Scientist: A loop tryptophan of our target, Trypanosoma 5-formyltetrahydrofolate cyclo-ligase, touches two helices of a 65-residue minibinder.

The target sequence is MRDLSDVKACLRKKHLHQLRALAKSDPAFMQSESAKLCSILYERVQALRKLRPAKSLLLLCAFLPLYYEVDLQPLFRRLWREMQSVDVPNIKIFVPLVLLPWEGSNFATTTSIPLWQRPWETAAARFSSAMLLVEVFDEEDLRNSFEKRGRYQLTEPKSEVIDELFCTDVGARSEKDYYPRHFIACDDYDVLFPECEKPANLIEQKRLLVGSENPGWMLVLAPGVLFDSIGGRLGKGGGYYDRFLQYSREAAADAVVSWGVGMEMQLMPEGTNLPVCTHDASGGGTRDSPLDAVVTPAGFVRCAQQV

The starting binder is MSIFEYLRKFRDNEDYVFSEEEYRERERALFELYQYLYVELGGNHSEEERKEFEEFVYVLKSNFL

The two are predicted to dock like this:
């Protein structure tokens, strides 16, 4: 009998191979299915918004695709167009940025030695790799402030945009009609970046439910390799979406909704569940953060609650 | 093997999927390569070394998600 890690690795390898082959052989199909998916997502997002107070701020935590992932840009363009016609936009769209330990050298710290000049053990103790969710304002911003990198076509902010995220002095930017670029962290900022001053543009999950006439809420559109109908998600093994979902639910419970988003082939057949973490191990298991639904070009599947 | 040879092994295997432990091993190797290129050499690395380092970075980053 293989252990859980081996079973997951086999599933990832098989299904990533199939997805990558499909995307290479038929990019027009990927584009067409992404458009269908975005139409379903738009309707479901608007339905959720009607259940919230009229001026509630939606933090839409989504993603930009690797070459083999569904493309959510048709959804973003539609939402951005709507926000251009209102005085006070109440939707912000965020996309992931992974930071490696040396990429945080611009953080305000109390130490005189930059992170990237320290031994691995020291660097790992003070800073770890992190995932941030970075705001994208509109299509022009996506074009001008972001770039595709590497063989998988990962889109991330340009380096000067990343540097600006960590600014602690919001009032110093009066020279331009500057709109602050907000971001959300995948965990408590103080855990990710100990001994650092909190940036002015950080949005903390724990504050979504506190101190506002119209509190904010978060919808996470999570990528993955595979999904099942009971809230299971199999990712690529980095674990940062699992960490993000778990922390966000712990910090802001009722304000967080999570949907898995992918191609129809990424949803397991009904009655077939992913071999994801179990809680029955004596305090040793990783807590799952089950998805509320899975959305594919074929439709919206509300997930049954895991037990 | 050298850090470059180690990282090339995983760059060139498109179907390889990391365990969490393997992910951390590559993260460590990449950090050591960063220190070599940008601290020990002081930025005196070749354009080819820089491009290859960036390839490794984006292979690793694409497997976070």
């Amino acid at each position: 009998m293989r252990d859980l890690s081996d079973v997951k690795a086999c599933l990832r390898k098989k299904h990533l191979h199939q997805l990558r082959a499909l995307a290479k052989s038929d990019p027009a199909f990927m584009q067409s299915e992404s458009a269908k998916l975005c139409s379903i997502l738009y309707e479901r997002v608007q339905a959720l918004r009607k259940l919230r107070p009229a001026k509630s701020l939606l933090l839409l935590c989504a993603f930009l695709p690797l070459y083999y992932e569904v493309d959510l840009q048709p959804l973003f363009r539609r939402l951005w167009r709507e926000m251009q016609s209102v005085d006070v936009p109440n939707i912000k769209i965020f996309v992931p940025l992974v930071l490696l330990p040396w990429e945080g050298s611009n953080f305000a710290t109390t130490t005189s030695i930059p992170l990237w000049q320290r031994p691995w053990e020291t660097a790992a103790a003070r800073f770890s790799s992190a995932m941030l969710l970075v705001e994208v304002f509109d299509e022009e911003d996506l074009r001008n402030s972001f770039e595709k990198r590497g063989r998988y076509q990962l889109t991330e902010p340009k380096s000067e945009v990343i540097d600006e995220l960590f600014c602690t002095d919001v009032g110093a930017r009066s020279e331009k009609d500057y709109y602050p670029r907000h971001f959300i962290a995948c965990d408590d900022y103080d855990v990710l970046f100990p001994e650092c001053e909190k940036p002015a543009n950080l949005i903390e999950q724990k504050r979504l439910l506190v101190g506002s006439e119209n509190p904010g809420w978060m919808l996470v559109l999570a990528p993955g390799v595979l999904f099942d109908s009971i809230g299971g998600r199999l990712g690529k093994g980095g674990g940062y979406y699992d960490r993000f979902l778990q922390y966000s639910r712990e910090a802001a419970a009722d304000a967080v909704v999570s949907w898995g988003v992918g191609m129809e082939m990424q949803l397991m057949p009904e009655g077939t569940n992913l071999p994801v973490c179990t809680h029955d191990a004596s305090g040793g298991g990783t807590r799952d953060s089950p998805l509320d639904a899975v959305v594919t070009p074929a439709g919206f599947v509300r997930c049954a609650q895991q037990v | 093997m050298s850090i470059f040879e180690y990282l090339r092994k995983f760059r060139d295997n498109e179907d390889y999927v990391f365990s969490e432990e393997e992910y951390r091993e590559r993260e460590r190797a990449l950090f050591e390569l960063y220190q070599y290129l940008y601290v020990e050499l002081g930025g005196n690395h070749s354009e080819e070394e820089r491009k290859e380092f960036e390839e490794f970075v984006y292979v690793l980053k694409s497997n976070f998600l």

Colleague: That is target Trp102. All structures and binding changes here are computed, not measured. Substituted residues belong to the binder, and their contact partners to the target.

Scientist: Glu27 touches Trp120 and hydrogen-bonds to Ser129, while Lys61 forms salt bridges with Glu103 and Glu156. Does E27N with K61R leave binding intact?

Colleague: No, it severely impairs predicted binding. No reliable pose emerges, so contacts cannot show which substitution is responsible.

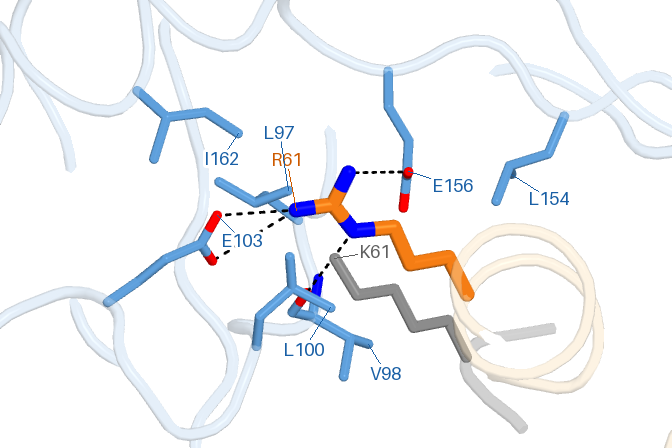
K61R near target Val98, Glu103 and Glu156, with the old side chain gray, the new orange and target residues blue. Only one of the repeated predictions is pictured each time, with dashes for its possible hydrogen bonds; the text follows the consensus of the predictions, so the two can differ.

Scientist: Gln35 hydrogen-bonds to the Arg118 backbone, and Ser62 rests against Leu66 and Tyr152. Good or bad for binding: Q35M with S62D?

Colleague: Very bad, by prediction. Met35 makes no lasting contact, and Asp62 bonds to the Tyr152 backbone but leaves Leu66. A charge may be costly beside that hydrophobic leucine.

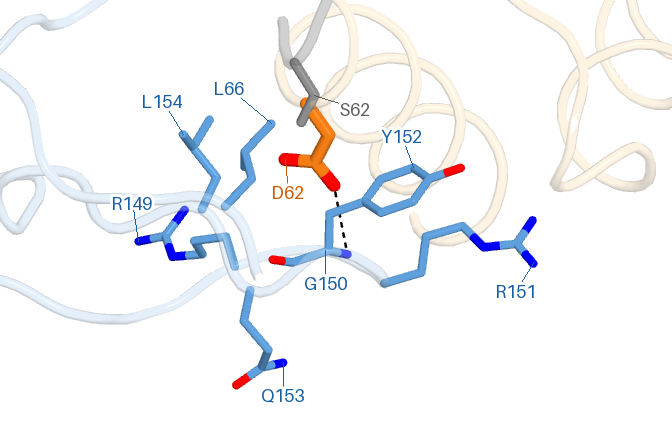
S62D near target Leu66 and Tyr152.

Scientist: Phe31 lies among Trp102, Trp116 and Trp120, and Phe64 against Val98 and Tyr240. Tell me whether the E27F, F31W, S62N, F64Q variant gains or loses affinity.

Colleague: It loses much of its predicted affinity and finds no convincing placement. Tryptophan may crowd the aromatic cluster, but four simultaneous substitutions obscure the cause.

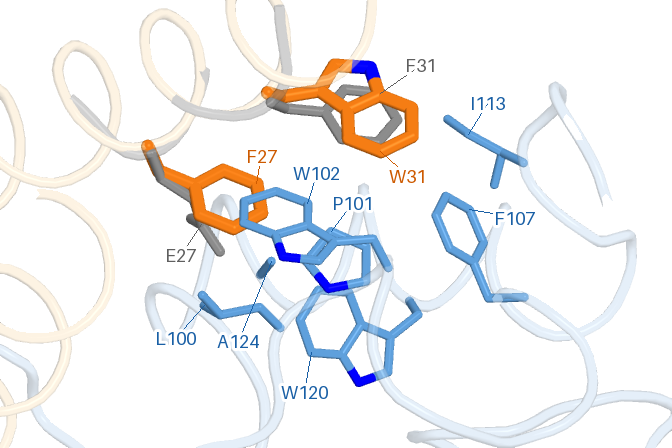
F31W and E27F near target Trp102 and Trp120.

Scientist: Asp12 grazes Arg151, and Tyr34 leans on Trp102 and Trp116. Does binding get worse or better with D12E and Y34L?

Colleague: Far worse, the prediction says, with no dependable pose. Leucine plausibly covers two tryptophans less well than an aromatic ring does, though its effect isn't isolated.

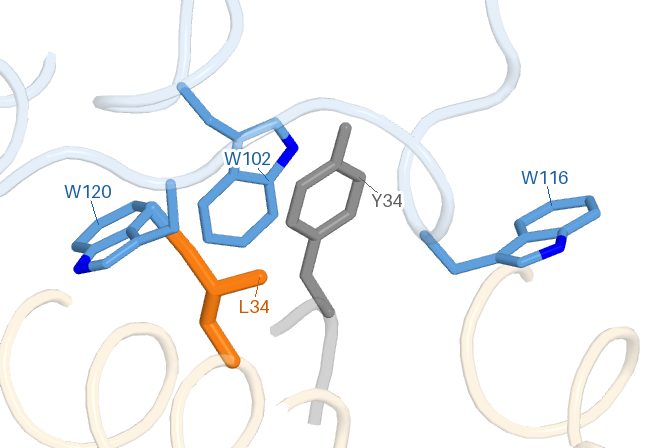
Y34L near target Trp102, Trp116 and Trp120.

Scientist: Phe18 only brushes Arg12, Lys236 and Gly237, and Asn63 brushes Lys236 and Gly238. Does F18N with N63A leave binding intact?

Colleague: Yes, and it improves predicted binding, so this becomes the parent sequence. Asn18 meets Ala9, while Ala63 stays peripheral. Binder Asp15 gains a hydrogen bond to Tyr68, and binder Arg11 no longer sits close to the like charge of Arg151. A polar residue may suit this basic patch better than an underused ring, but either substitution could be responsible.

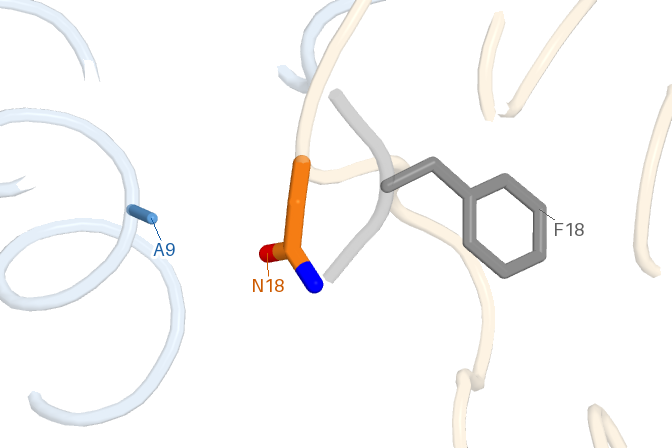
F18N beside target Ala9.

Scientist: Glu27 now touches Pro101 as well as Trp120 and Ser129, and Leu30 sits on Trp102. Good or bad: E27P with L30I?

Colleague: Bad, by a wide predicted margin. The binder shifts, Pro27 disengages and Ile30 only skims Trp102. Proline cannot make glutamate's hydrogen bond and probably distorts the helix.

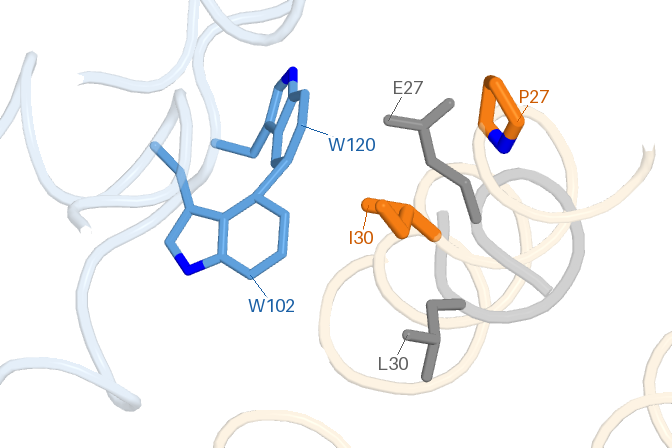
E27P and L30I near target Trp102 and Trp120, with the old binder overlaid on the new pose.

Scientist: Arg11 grazes Arg151, Asp15 bonds to Arg20 and Tyr68, Gln35 bonds to the Trp116 and Arg118 backbones, and Glu54 pairs with Arg149. Does the R11N, D15N, Q35Y, E54Q variant gain or lose affinity?

Colleague: Neither; predicted affinity is about the same, and the parent sequence stays. Asn11 bonds to Arg151 through backbone, and Asn15 still bonds to Arg20 and Tyr68. Tyr35 merely brushes Leu115, and Gln54 has no stable partner. The old bonds at 35 and 54 seem dispensable, which points toward S62D in the earlier loss.

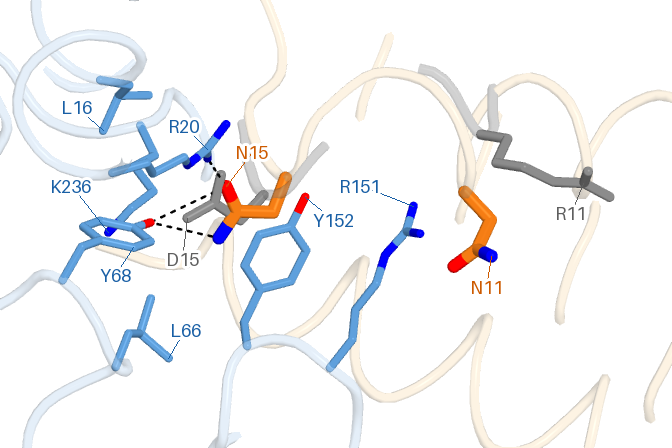
D15N and R11N near target Arg20, Tyr68 and Arg151.

Scientist: Arg24 skims Ser128, while Tyr58 lies against Arg149 and Glu156, hydrogen-bonding to both. Is binding worse or better with R24K and Y58E?

Colleague: Worse, as modelled. Lys24 grazes Trp120, and Glu58 touches Leu154 but loses both bonds. The missing ring and repulsion from target Glu156 may both contribute.

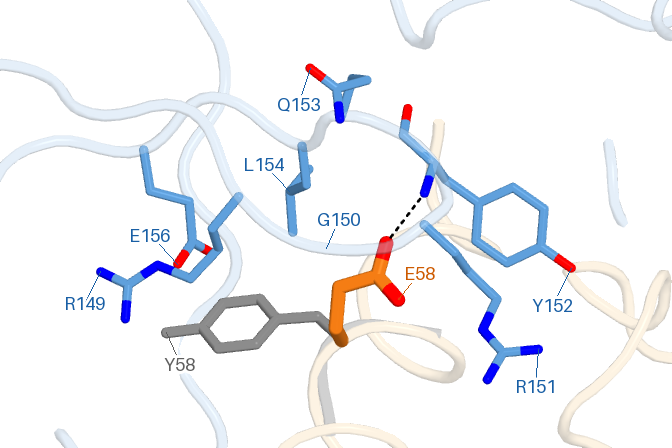
Y58E near target Arg149, Leu154 and Glu156.

Scientist: Arg11 brushes Arg151, Leu30 and Phe53 both contact Trp102, and Ser62 nestles against Leu66 and Tyr152. Do R11K, L30R, F53M and S62H leave binding intact?

Colleague: No, predicted binding suffers greatly, and the pose is unresolved. Histidine may be too bulky at 62, or the hydrophobic cover on target Trp102 may be spoiled.

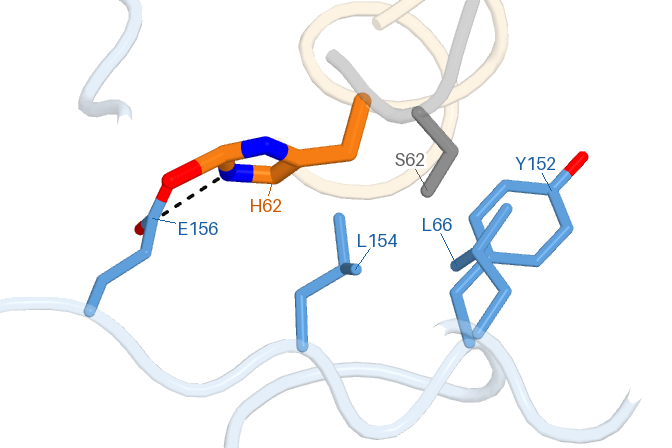
S62H near target Leu66, Tyr152 and Leu154.

Scientist: Asp15 forms a salt bridge with Arg20, and Tyr16 contacts Arg12, Lys13, Leu16 and Lys236. Good or bad: D15W with Y16W?

Colleague: Very bad, as computed. Trp15 keeps only Tyr152, and Trp16 loses Lys13. Binder Val17 also loses its backbone bond to Lys236, suggesting that two bulky rings disturb this loop.

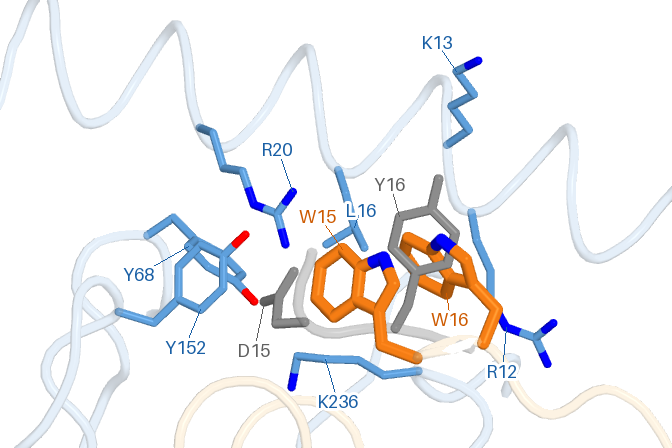
Y16W and D15W near target Arg12, Arg20, Tyr152 and Lys236.

Scientist: Glu27 holds Ser129, and Phe31 touches Leu115, Ala123 and all three tryptophans. Tell me whether E27P with F31Y gains or loses affinity.

Colleague: It loses predicted affinity heavily. The binder moves, and neither new residue holds a contact. Both Pro27 variants shift, so proline could explain this without any harm from tyrosine's hydroxyl.

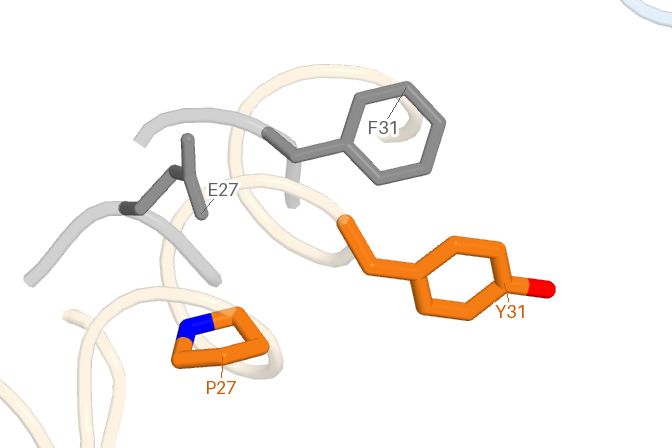
F31Y and E27P, with the old binder overlaid on the new pose and no target residue near enough to draw.

Scientist: Tyr16 lies along Arg12 and Lys13, Arg24 skims Ser128, and Glu27 and Arg28 touch Trp120. Is binding worse or better with Y16R, R24A, E27A and R28K?

Colleague: It is expected to be worse. In a shifted pose, Arg16 disengages, Ala24 stays marginal and Lys28 keeps Trp120. Ala27 meets Phe127 but lacks the Ser129 bond. That loss may matter, as may placing arginine near a basic patch.

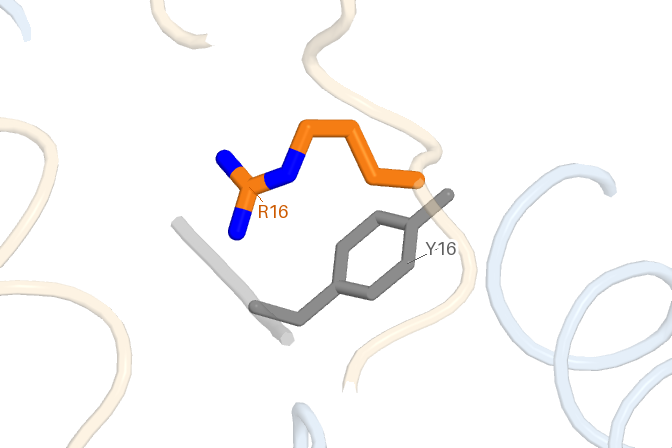
Y16R, with the old binder overlaid on the new pose and no target residue within drawing range.

Scientist: Tyr23 brushes Leu100, Ser129 and Tyr240, and Leu60 has no regular partner. Tyr16 lies on that basic patch, and Ser62 against Leu66 and Tyr152. Do Y16F, Y23F, L60F and S62A leave binding intact?

Colleague: Yes, and predicted binding improves, making this the parent sequence. Phe23 settles against Gly238 and Tyr240, while Phe60 lightly touches Leu100, Ser129 and Tyr240. Ala62 retains Leu66 and a backbone bond to Lys236. Phe16 loses its contacts, so those appear inessential. Better nonpolar packing may explain the gain, though no substitution can be singled out.

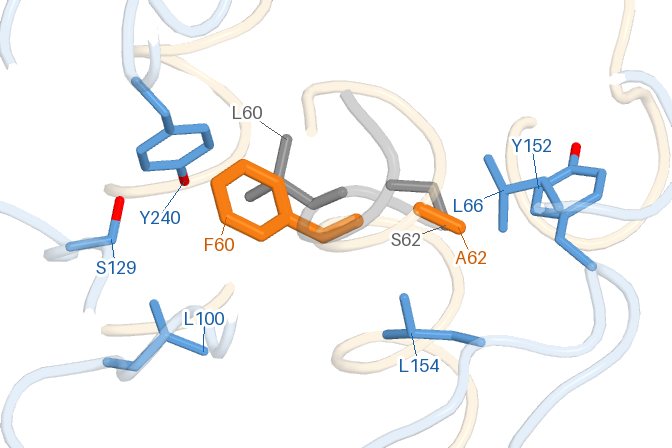
S62A and L60F near target Leu66, Leu100 and Tyr240.

Scientist: Glu14 now pairs with Arg20 and Lys24 and bonds to Tyr67. Arg24 bonds to the Ala124 and Phe127 backbones, Val59 touches Tyr152, and Phe60 grazes Leu100. Good or bad: E14H, R24T, V59Y and F60I?

Colleague: Bad, with a large predicted loss. His14 and Tyr59 scarcely reach Tyr152, Thr24 disengages and Ile60 only skims Leu100. Losing the salt bridges and hydrogen bonds together probably hurts.

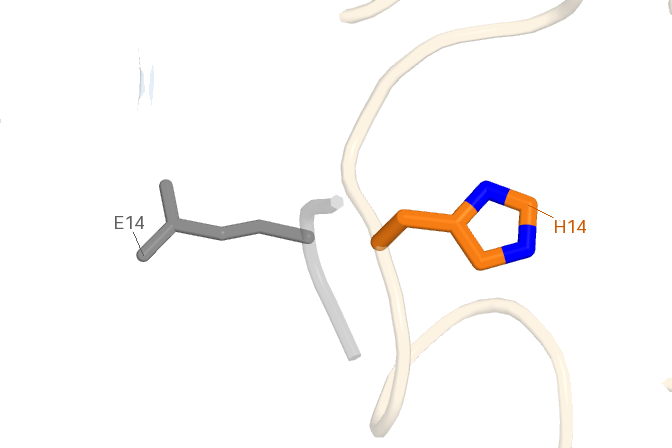
E14H, with the old binder overlaid on the new pose and no target residue close enough to show.

Scientist: Which design is best overall?

Colleague: The one carrying Y16F, F18N, Y23F, L60F, S62A and N63A, predicted to bind far better than the start: MSIFEYLRKFRDNEDFVNSEEEFRERERALFELYQYLYVELGGNHSEEERKEFEEFVYVFKAAFL

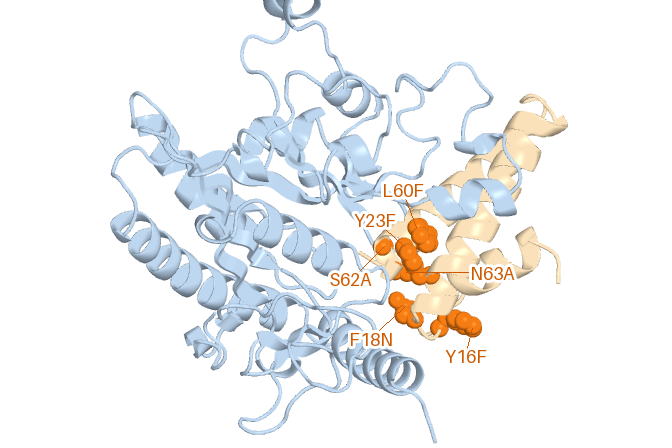
The final complex, target pale blue and binder pale orange, with side chains that differ from the start as orange spheres.

Scientist: What does this target want from a binder?

Colleague: Every variant combines substitutions, so these preferences are inferred. The predictions favor hydrophobic binder residues Leu30, Phe31, Tyr34 and Phe53 around the target's tryptophans, Phe23 against Tyr240, and a small, neutral residue at 62 beside Leu66. For polar contacts, they favor binder Glu14 facing Arg20 and Lys24, Glu27 bonding to Ser129, Tyr58 at Arg149, and Lys61 pairing with Glu103 and Glu156. Binder positions 35 and 54 look more forgiving. The predictions disfavor proline at 27, bulk or charge at 62, an acid at 58, and paired tryptophans at 15 and 16.